User: Which surface does the binder cover on this Brassica reverse transcriptase zinc-binding domain-containing protein?
Target: MLLNRSPTRDRLLSWGLQTDPLCLLCNRENESRNHLFFSCTYSASVWNHFSIGLGINSPSASWDDVAHSLLSQSGSRHRNYLSIVTWQATIYDLWWERNDRLHRGNHRSPDLTIKKISSTIKNRISALTPENNPLASELIQLWFSLFPA
Starting binder: SEEEEELEEFFDEEADEIKEAFEEILDLILVRGDNDDDDEEAKDSEIKELLLKKFEEFNEFFEEYEKR

Predicted structure:
């Protein structure tokens, strides 16, 4: 399978989409990047859990503000690393949940999604450094101090 | 329908790209930061550049998607 992807707009237009414009996570507003990943009540519930624990300077006003906050973070380097990877994992699981609802009819609660993201972060840090990696160990310890089980 | 299956694959391919971005960023954090203090500023700059690149790619996807 070639990695050459058609432009997104051309593929969407060629499909002649019969799509409900409402956000599949909250079913209250039209889907948009800012809504899906920031202002949606489902997505906000998920991200607020992590951003509060990580001490990310919320309140952000938009998706773009979250991204700028991550790019300009000050303070602990370890906390900044966790903030970046947690944000990426959150984007992934929100997009995955949205697709799962659209195509497969499955639904997960925000609490279950939070648990999945937490497990993904912990498992990936542990799996990528199976040997004596001080940074991985410090990141895991910091994670448990910020999100006590 | 065949069109619905292509749409599912299209959206799942974007999910794969987001997952790959997560893994690339994490690899950069863990592998290059393995106790090498001399390169900490270079490492942080590389992470920021990669994050910005992935953020812009994702934004480009949504700008086209929202105009459909």
């Amino acid at each position: 399978m070639l990695l050459n992807r058609s432009p997104t707009r051309d593929r969407l237009l060629s499909w002649g989409l019969q799509t409900d414009p409402l956000c599949l996570l909250c079913n209250r507003e039209n889907e948009s990047r800012n809504h899906l990943f920031f202002s949606c009540t489902y997505s906000a519930s998920v991200w607020n859990h992590f951003s509060i624990g990580l001490g990310i300077n919320s309140p952000s006003a938009s998706w773009d503000d979250v991204a700028h906050s991550l790019l300009s973070q000050s303070g602990s380097r370890h906390r900044n690393y966790l903030s970046i990877v947690t944000w990426q994992a959150t984007i992934y699981d929100l997009w995955w949940e949205r697709n799962d609802r659209l195509h497969r009819g499955n639904h997960r609660s925000p609490d279950l999604t939070i648990k999945k993201i937490s497990s993904t972060i912990k498992n990936r840090i542990s799996a990528l450094t199976p040997e004596n990696n001080p940074l991985a160990s410090e990141l895991i310890q910091l994670w448990f101090s910020l999100f006590p089980a | 329908s065949e069109e619905e299956e292509e749409l599912e694959e299209f959206f799942d391919e974007e999910a794969d790209e987001i997952k790959e971005a997560f893994e690339e960023i994490l690899d950069l954090i863990l592998v290059r930061g393995d106790n090498d203090d001399d390169d900490e500023e270079a490492k942080d700059s590389e992470i920021k550049e990669l994050l910005l690149k992935k953020f812009e790619e994702f934004n480009e996807f949504f700008e086209e998607y929202e105009k459909r």

Model: Its two helices cover a largely helical face, where the target's Tyr92, Trp95 and other nonpolar residues lie among arginines. All structures and binding changes here are computed predictions, not observations.

User: What does swapping the binder's Phe61 to Leu do?

Model: Phe61, in the second helix, rests against target Trp95. Predicted binding is much weaker. Leucine finds no lasting contact, suggesting that the ring's reach matters.

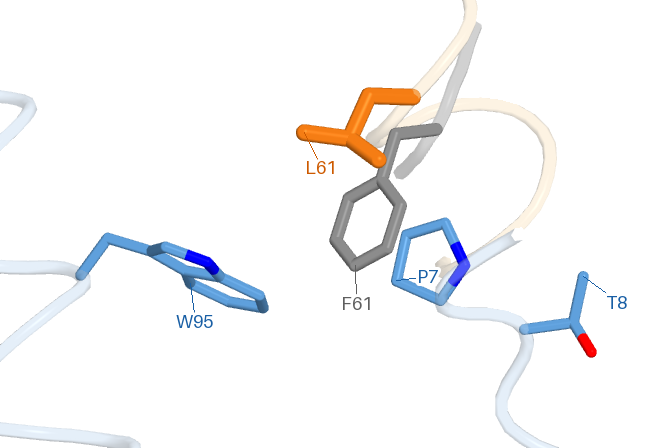
Phe61 to Leu near target Trp95, with the old side chain gray, the new orange and target residues blue. Here and below, any dashes link polar atoms that lie close in one sampled model; a bond that most other predictions lack is treated as absent in the text.

User: And Phe62 to Pro?

Model: Phe62 lies against the target's Arg33, Phe37 and Trp95. The modelled interaction gets far weaker, with no reliable placement of the binder. Proline removes the ring and probably disrupts the helix.

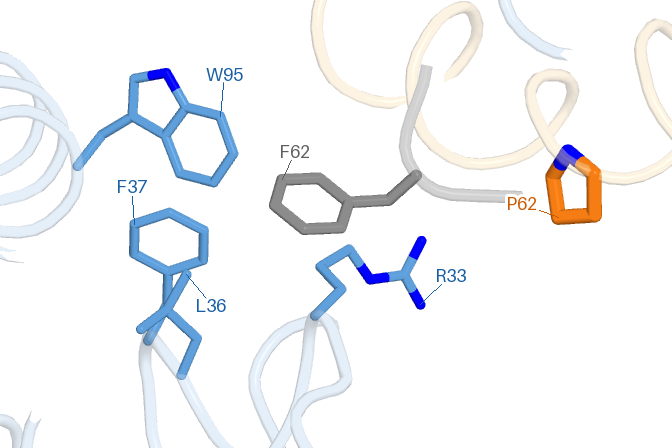
Phe62 to Pro, overlaid on the earlier pose, near target Arg33, Phe37 and Trp95.

User: What about Ile18 to Val with Asp27 to Glu?

Model: Both are in the first helix: Ile18 meets target Ile91, Tyr92 and Trp95, while Asp27 grazes Leu128. Predicted binding is weaker. Val18 loses Trp95 and Glu27 has no stable partner. Valine may be too short, though neither swap is isolated.

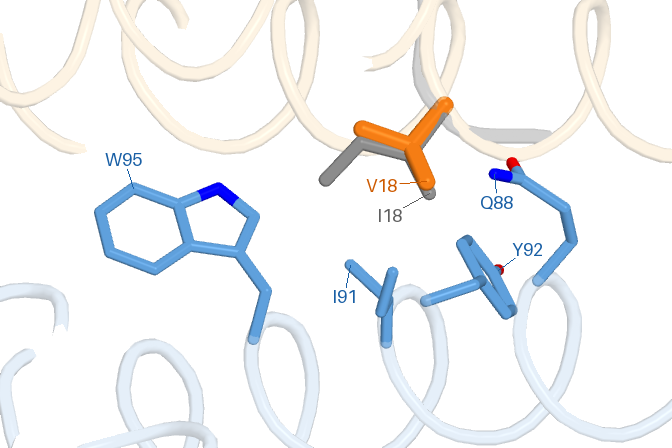
Ile18 to Val beside target Ile91, Tyr92 and Trp95.

User: Lys19 to Ile, plus Lys67 to Trp?

Model: Lys19 leans on target Tyr92, and Lys67 brushes Arg9. The modelled interaction gets much weaker. Ile19 keeps Tyr92 and adds a backbone hydrogen bond with Gln88, but Trp67 settles on nothing and the binder shifts. Either swap could be responsible.

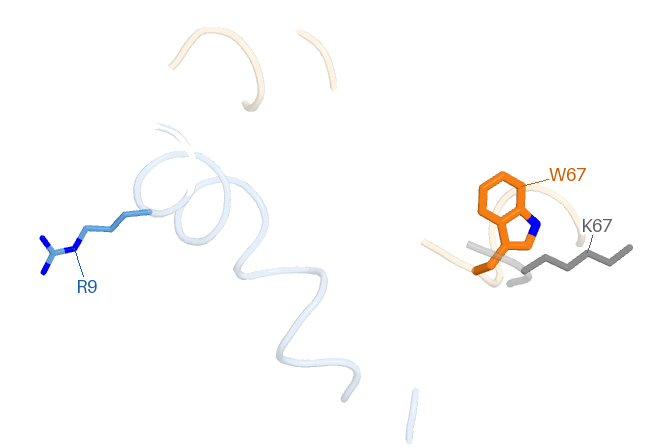
Lys67 to Trp near target Arg9.

User: How do Glu3 to Ile and Glu4 to Tyr fare?

Model: These glutamates only skim the target's Trp15 and His103, respectively. Predicted binding is far weaker. Tyr4 meets target Leu17, which Ile3 grazes, while binder Phe11 loses Trp95 and Arg98. Greasier residues here may pull the helix end out of place.

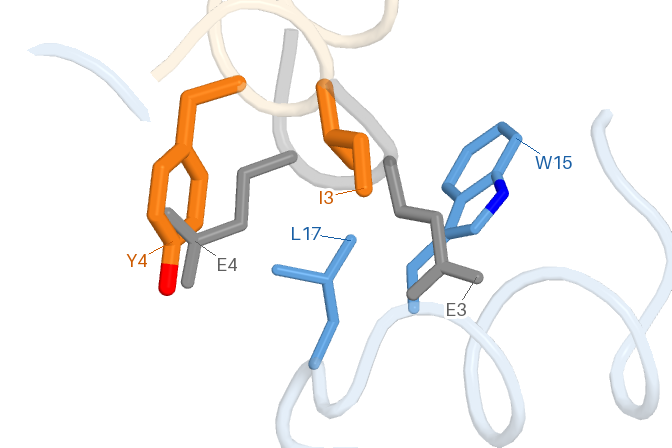
Glu3 to Ile and Glu4 to Tyr near target Trp15 and Leu17.

User: Suppose Phe61 to Ala comes with Phe62 to Met?

Model: Both rings touch target Trp95, and Phe62 also reaches Arg33 and Phe37. The modelled interaction gets much weaker. Ala61 has no lasting contact, and Met62 loses Phe37. This fits a preference for aromatics, without separating the swaps.

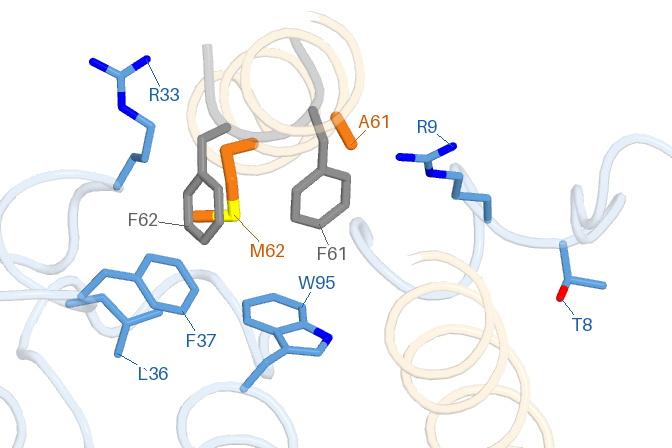
Phe61 to Ala and Phe62 to Met near target Arg33, Phe37 and Trp95.

User: What happens with Ala15 to Leu?

Model: Ala15 lightly touches the target's Tyr92, Trp95 and Asn99. Predicted binding is much weaker. Leucine packs against Tyr92, Trp95 and Trp96, but binder Phe11 loses its backbone hydrogen bonds with Trp95 and Asn99. The extra bulk may wedge the helix away.

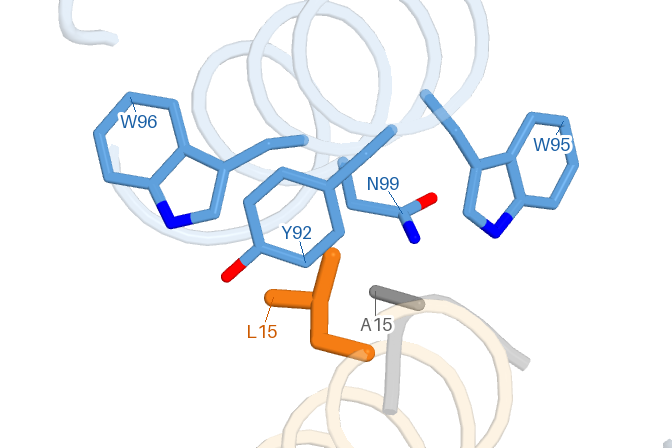
Ala15 to Leu among target Tyr92, Trp95, Trp96 and Asn99.

User: And Asp12 to Ser with Lys48 to Ala?

Model: Asp12 forms a salt bridge with target Arg104, and Lys48 lies against Leu71. The modelled interaction gets far weaker, and the binder's position becomes uncertain. Losing the charge pair, the packing or both could explain it.

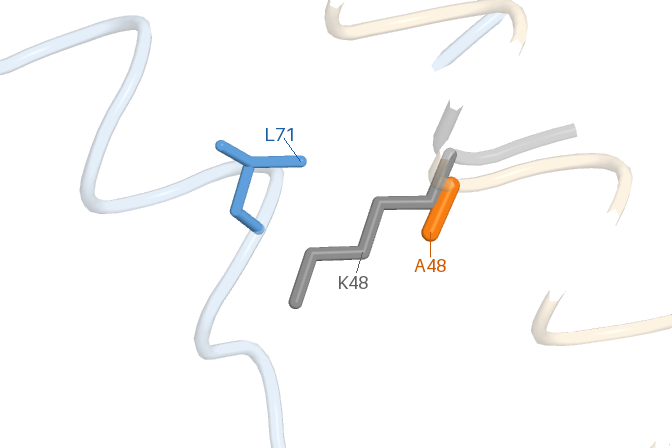
Lys48 to Ala beside target Leu71.

User: Glu6 to Leu, together with Tyr65 to His?

Model: Glu6 touches target Trp15; Tyr65 rests on Leu12 and Glu31 and hydrogen-bonds to Glu31 and Arg98. Predicted binding is much weaker. Leu6 meets target Leu2 instead. His65 keeps the hydrogen bonds and reaches Trp95 but loses the earlier packing, so those bonds alone seem insufficient to protect this design.

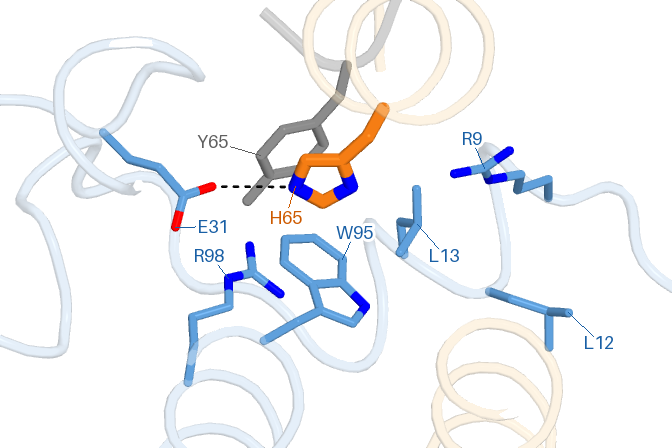
Tyr65 to His near target Leu12, Glu31, Trp95 and Arg98.

User: What about Ile18 to Leu?

Model: Ile18 sits against the target's Ile91, Tyr92 and Trp95. The modelled interaction gets stronger, and this becomes the working design. Leucine keeps the same partners, so contacts alone say little; its shape may fit better, and it generally favors helices more than isoleucine does.

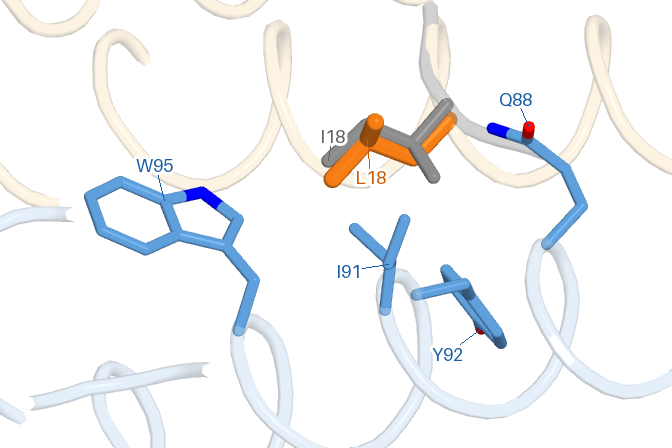
Ile18 to Leu beside target Ile91, Tyr92 and Trp95.

User: Glu3 to Ser with Leu30 to Glu?

Model: In the working design, Glu3 touches target Trp15, and Leu30 nestles among Ile125, Leu128, Leu135 and Ala136. Predicted binding is far weaker, with no dependable pose. Putting charge into that oily patch is the likelier cause, though Ser3 may contribute.

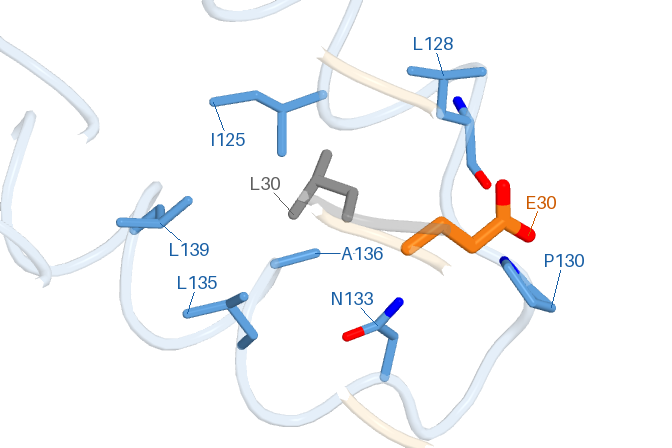
Leu30 to Glu, overlaid on the earlier pose, near target Ile125, Leu128, Leu135 and Ala136.

User: How about Asp27 to Gln?

Model: Asp27 now forms a salt bridge with target Arg124. Predicted binding is essentially unchanged, and the working design keeps aspartate. Glutamine rests on Leu128 instead, perhaps offsetting the lost charge pair.

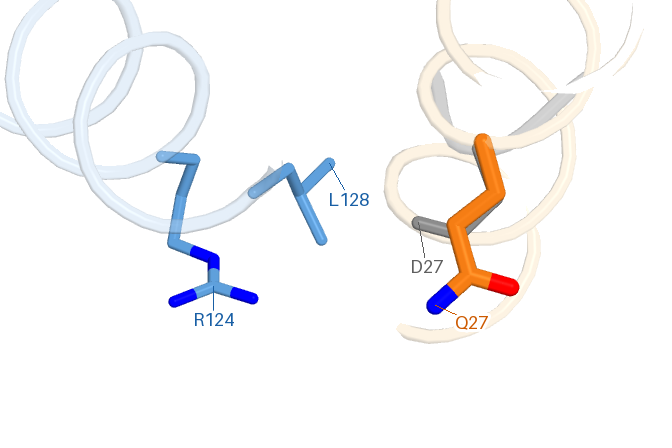
Asp27 to Gln near target Arg124 and Leu128.

User: And Asp44 to Asn?

Model: Asp44, in the second helix, pairs with target Arg77 and hydrogen-bonds to Tyr81. The modelled interaction gets much weaker. Asparagine loses both, only brushing Asn80, and the binder shifts. Since the two side chains are similar in size, the charge probably matters.

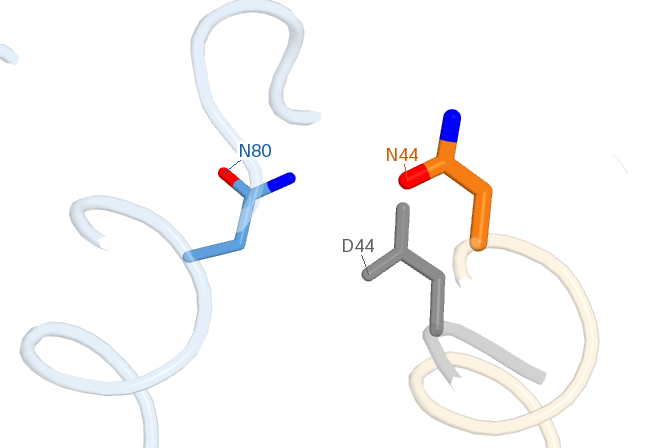
Asp44 to Asn near target Asn80, with the old binder overlaid on the new pose.

User: What does Leu18 to Tyr do?

Model: Leu18 fills the space by target Ile91, Tyr92 and Trp95. Predicted binding is far weaker. Tyrosine keeps the aromatic partners but loses Ile91, probably being too bulky to seat as leucine does.

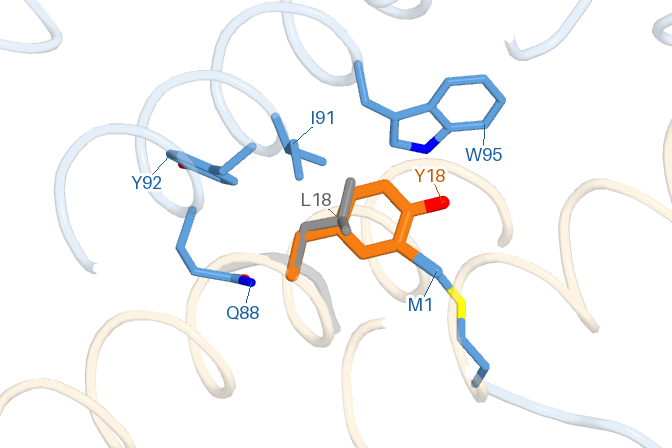
Leu18 to Tyr near target Ile91, Tyr92 and Trp95.

User: Phe11 to Glu, along with Tyr65 to Trp?

Model: Phe11 lies against the target's Trp95, Asn99, Leu102 and His103, with backbone hydrogen bonds to Trp95 and Asn99. Tyr65 hydrogen-bonds to Glu31 and Arg98. The modelled interaction gets stronger, so both swaps join the working design. Glu11 keeps the backbone bonds and Trp95 contact, adding a salt bridge with Arg98 and a hydrogen bond to His103. Trp65 spreads across Glu31, Ser32 and Trp95. Charge pairing and a broader ring could each help, but their shares are unknown.

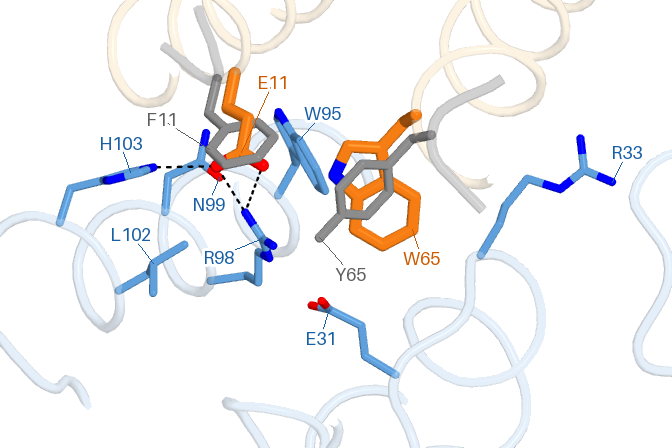
Phe11 to Glu and Tyr65 to Trp near target Glu31, Trp95, Arg98 and His103.

User: What about Phe22 to Asp with Asp44 to Asn?

Model: Phe22 is surrounded by target Val85, Gln88, Ala89, Thr120, Ile121 and Arg124; Asp44 holds Arg77 and Tyr81. Predicted binding is much weaker. The binder shifts, Asp22 has no lasting partner, and Asn44 loses the salt bridge despite hydrogen-bonding to Gly75 and Asn80. Emptying the pocket probably hurts, but Asn44 alone was already costly in an earlier design.

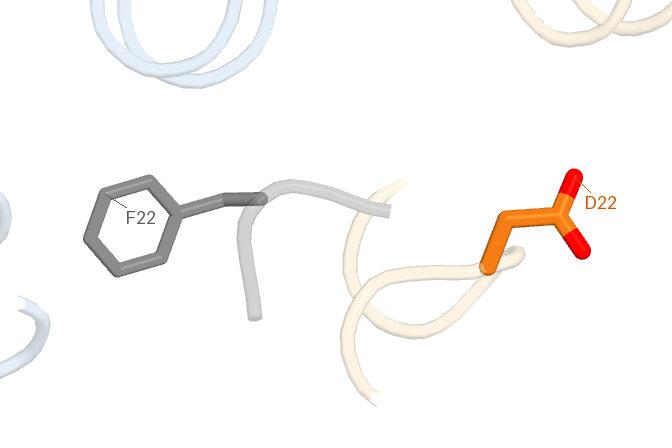
Phe22 to Asp, with the old binder overlaid on the new pose and no target residue close enough to draw.

User: And Phe61 to Glu with Lys67 to Asp?

Model: Phe61 rests on target Trp95, while Lys67 grazes Leu13. The modelled interaction gets far weaker. Glu61 merely skims the target's N-terminus, Asp67 has no stable contact, and binder Trp65 loses Trp95. Losing the ring again seems a likely cause, though Asp67 may contribute.

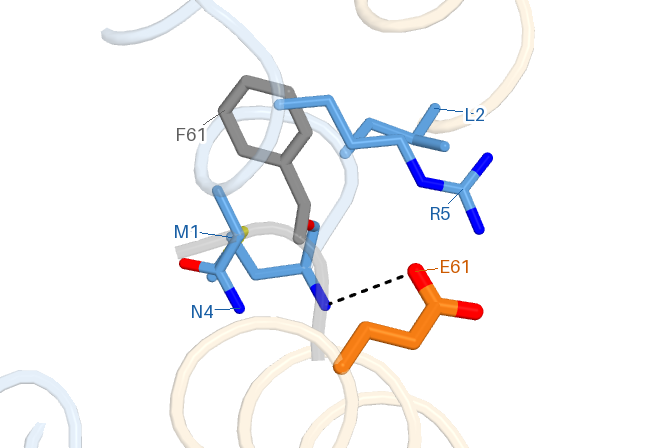
Phe61 to Glu near target Met1, Leu2, Asn4 and Arg5, with the old binder overlaid on the new pose.

User: Which design comes out best overall?

Model: The one carrying Ile18 to Leu, Phe11 to Glu and Tyr65 to Trp. Its predicted binding is much stronger than the starting binder's, and its interface is modelled with confidence.
Final binder: SEEEEELEEFEDEEADELKEAFEEILDLILVRGDNDDDDEEAKDSEIKELLLKKFEEFNEFFEEWEKR

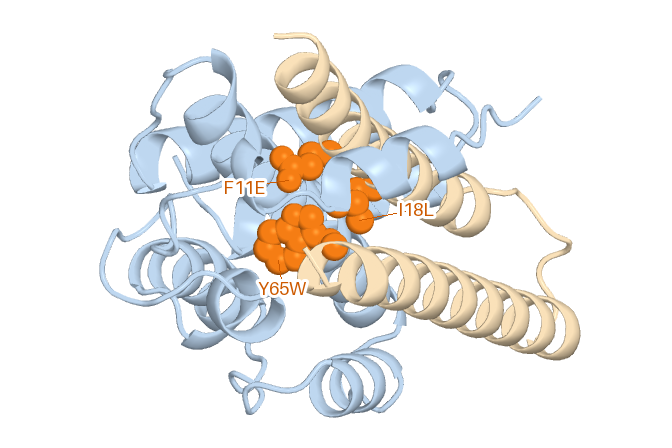
The final complex, with the target pale blue, the binder pale orange and changed side chains as orange spheres.

User: So what does this target want from a binder?

Model: The predictions favor nonpolar packing around target Trp95: a medium-sized leucine at binder position 18, phenylalanines at 61 and 62, and a small residue at 15. Binder Phe22 and Leu30 fill further pockets, although their replacements come only in paired swaps.

Around that core, the predictions favor acids facing target arginines, most clearly binder Asp44 against Arg77. Binder Glu11, facing Arg98, and Trp65, against Trp95, are favored as a pair. Binder Asp12 against Arg104 may also matter, whereas position 27 tolerates neutral glutamine.

They argue against extra bulk at binder position 15, tyrosine at 18, proline at 62, losing the ring at 61 or the charge at 44, and probably against charges in the nonpolar pockets or greasy residues at 3 and 4.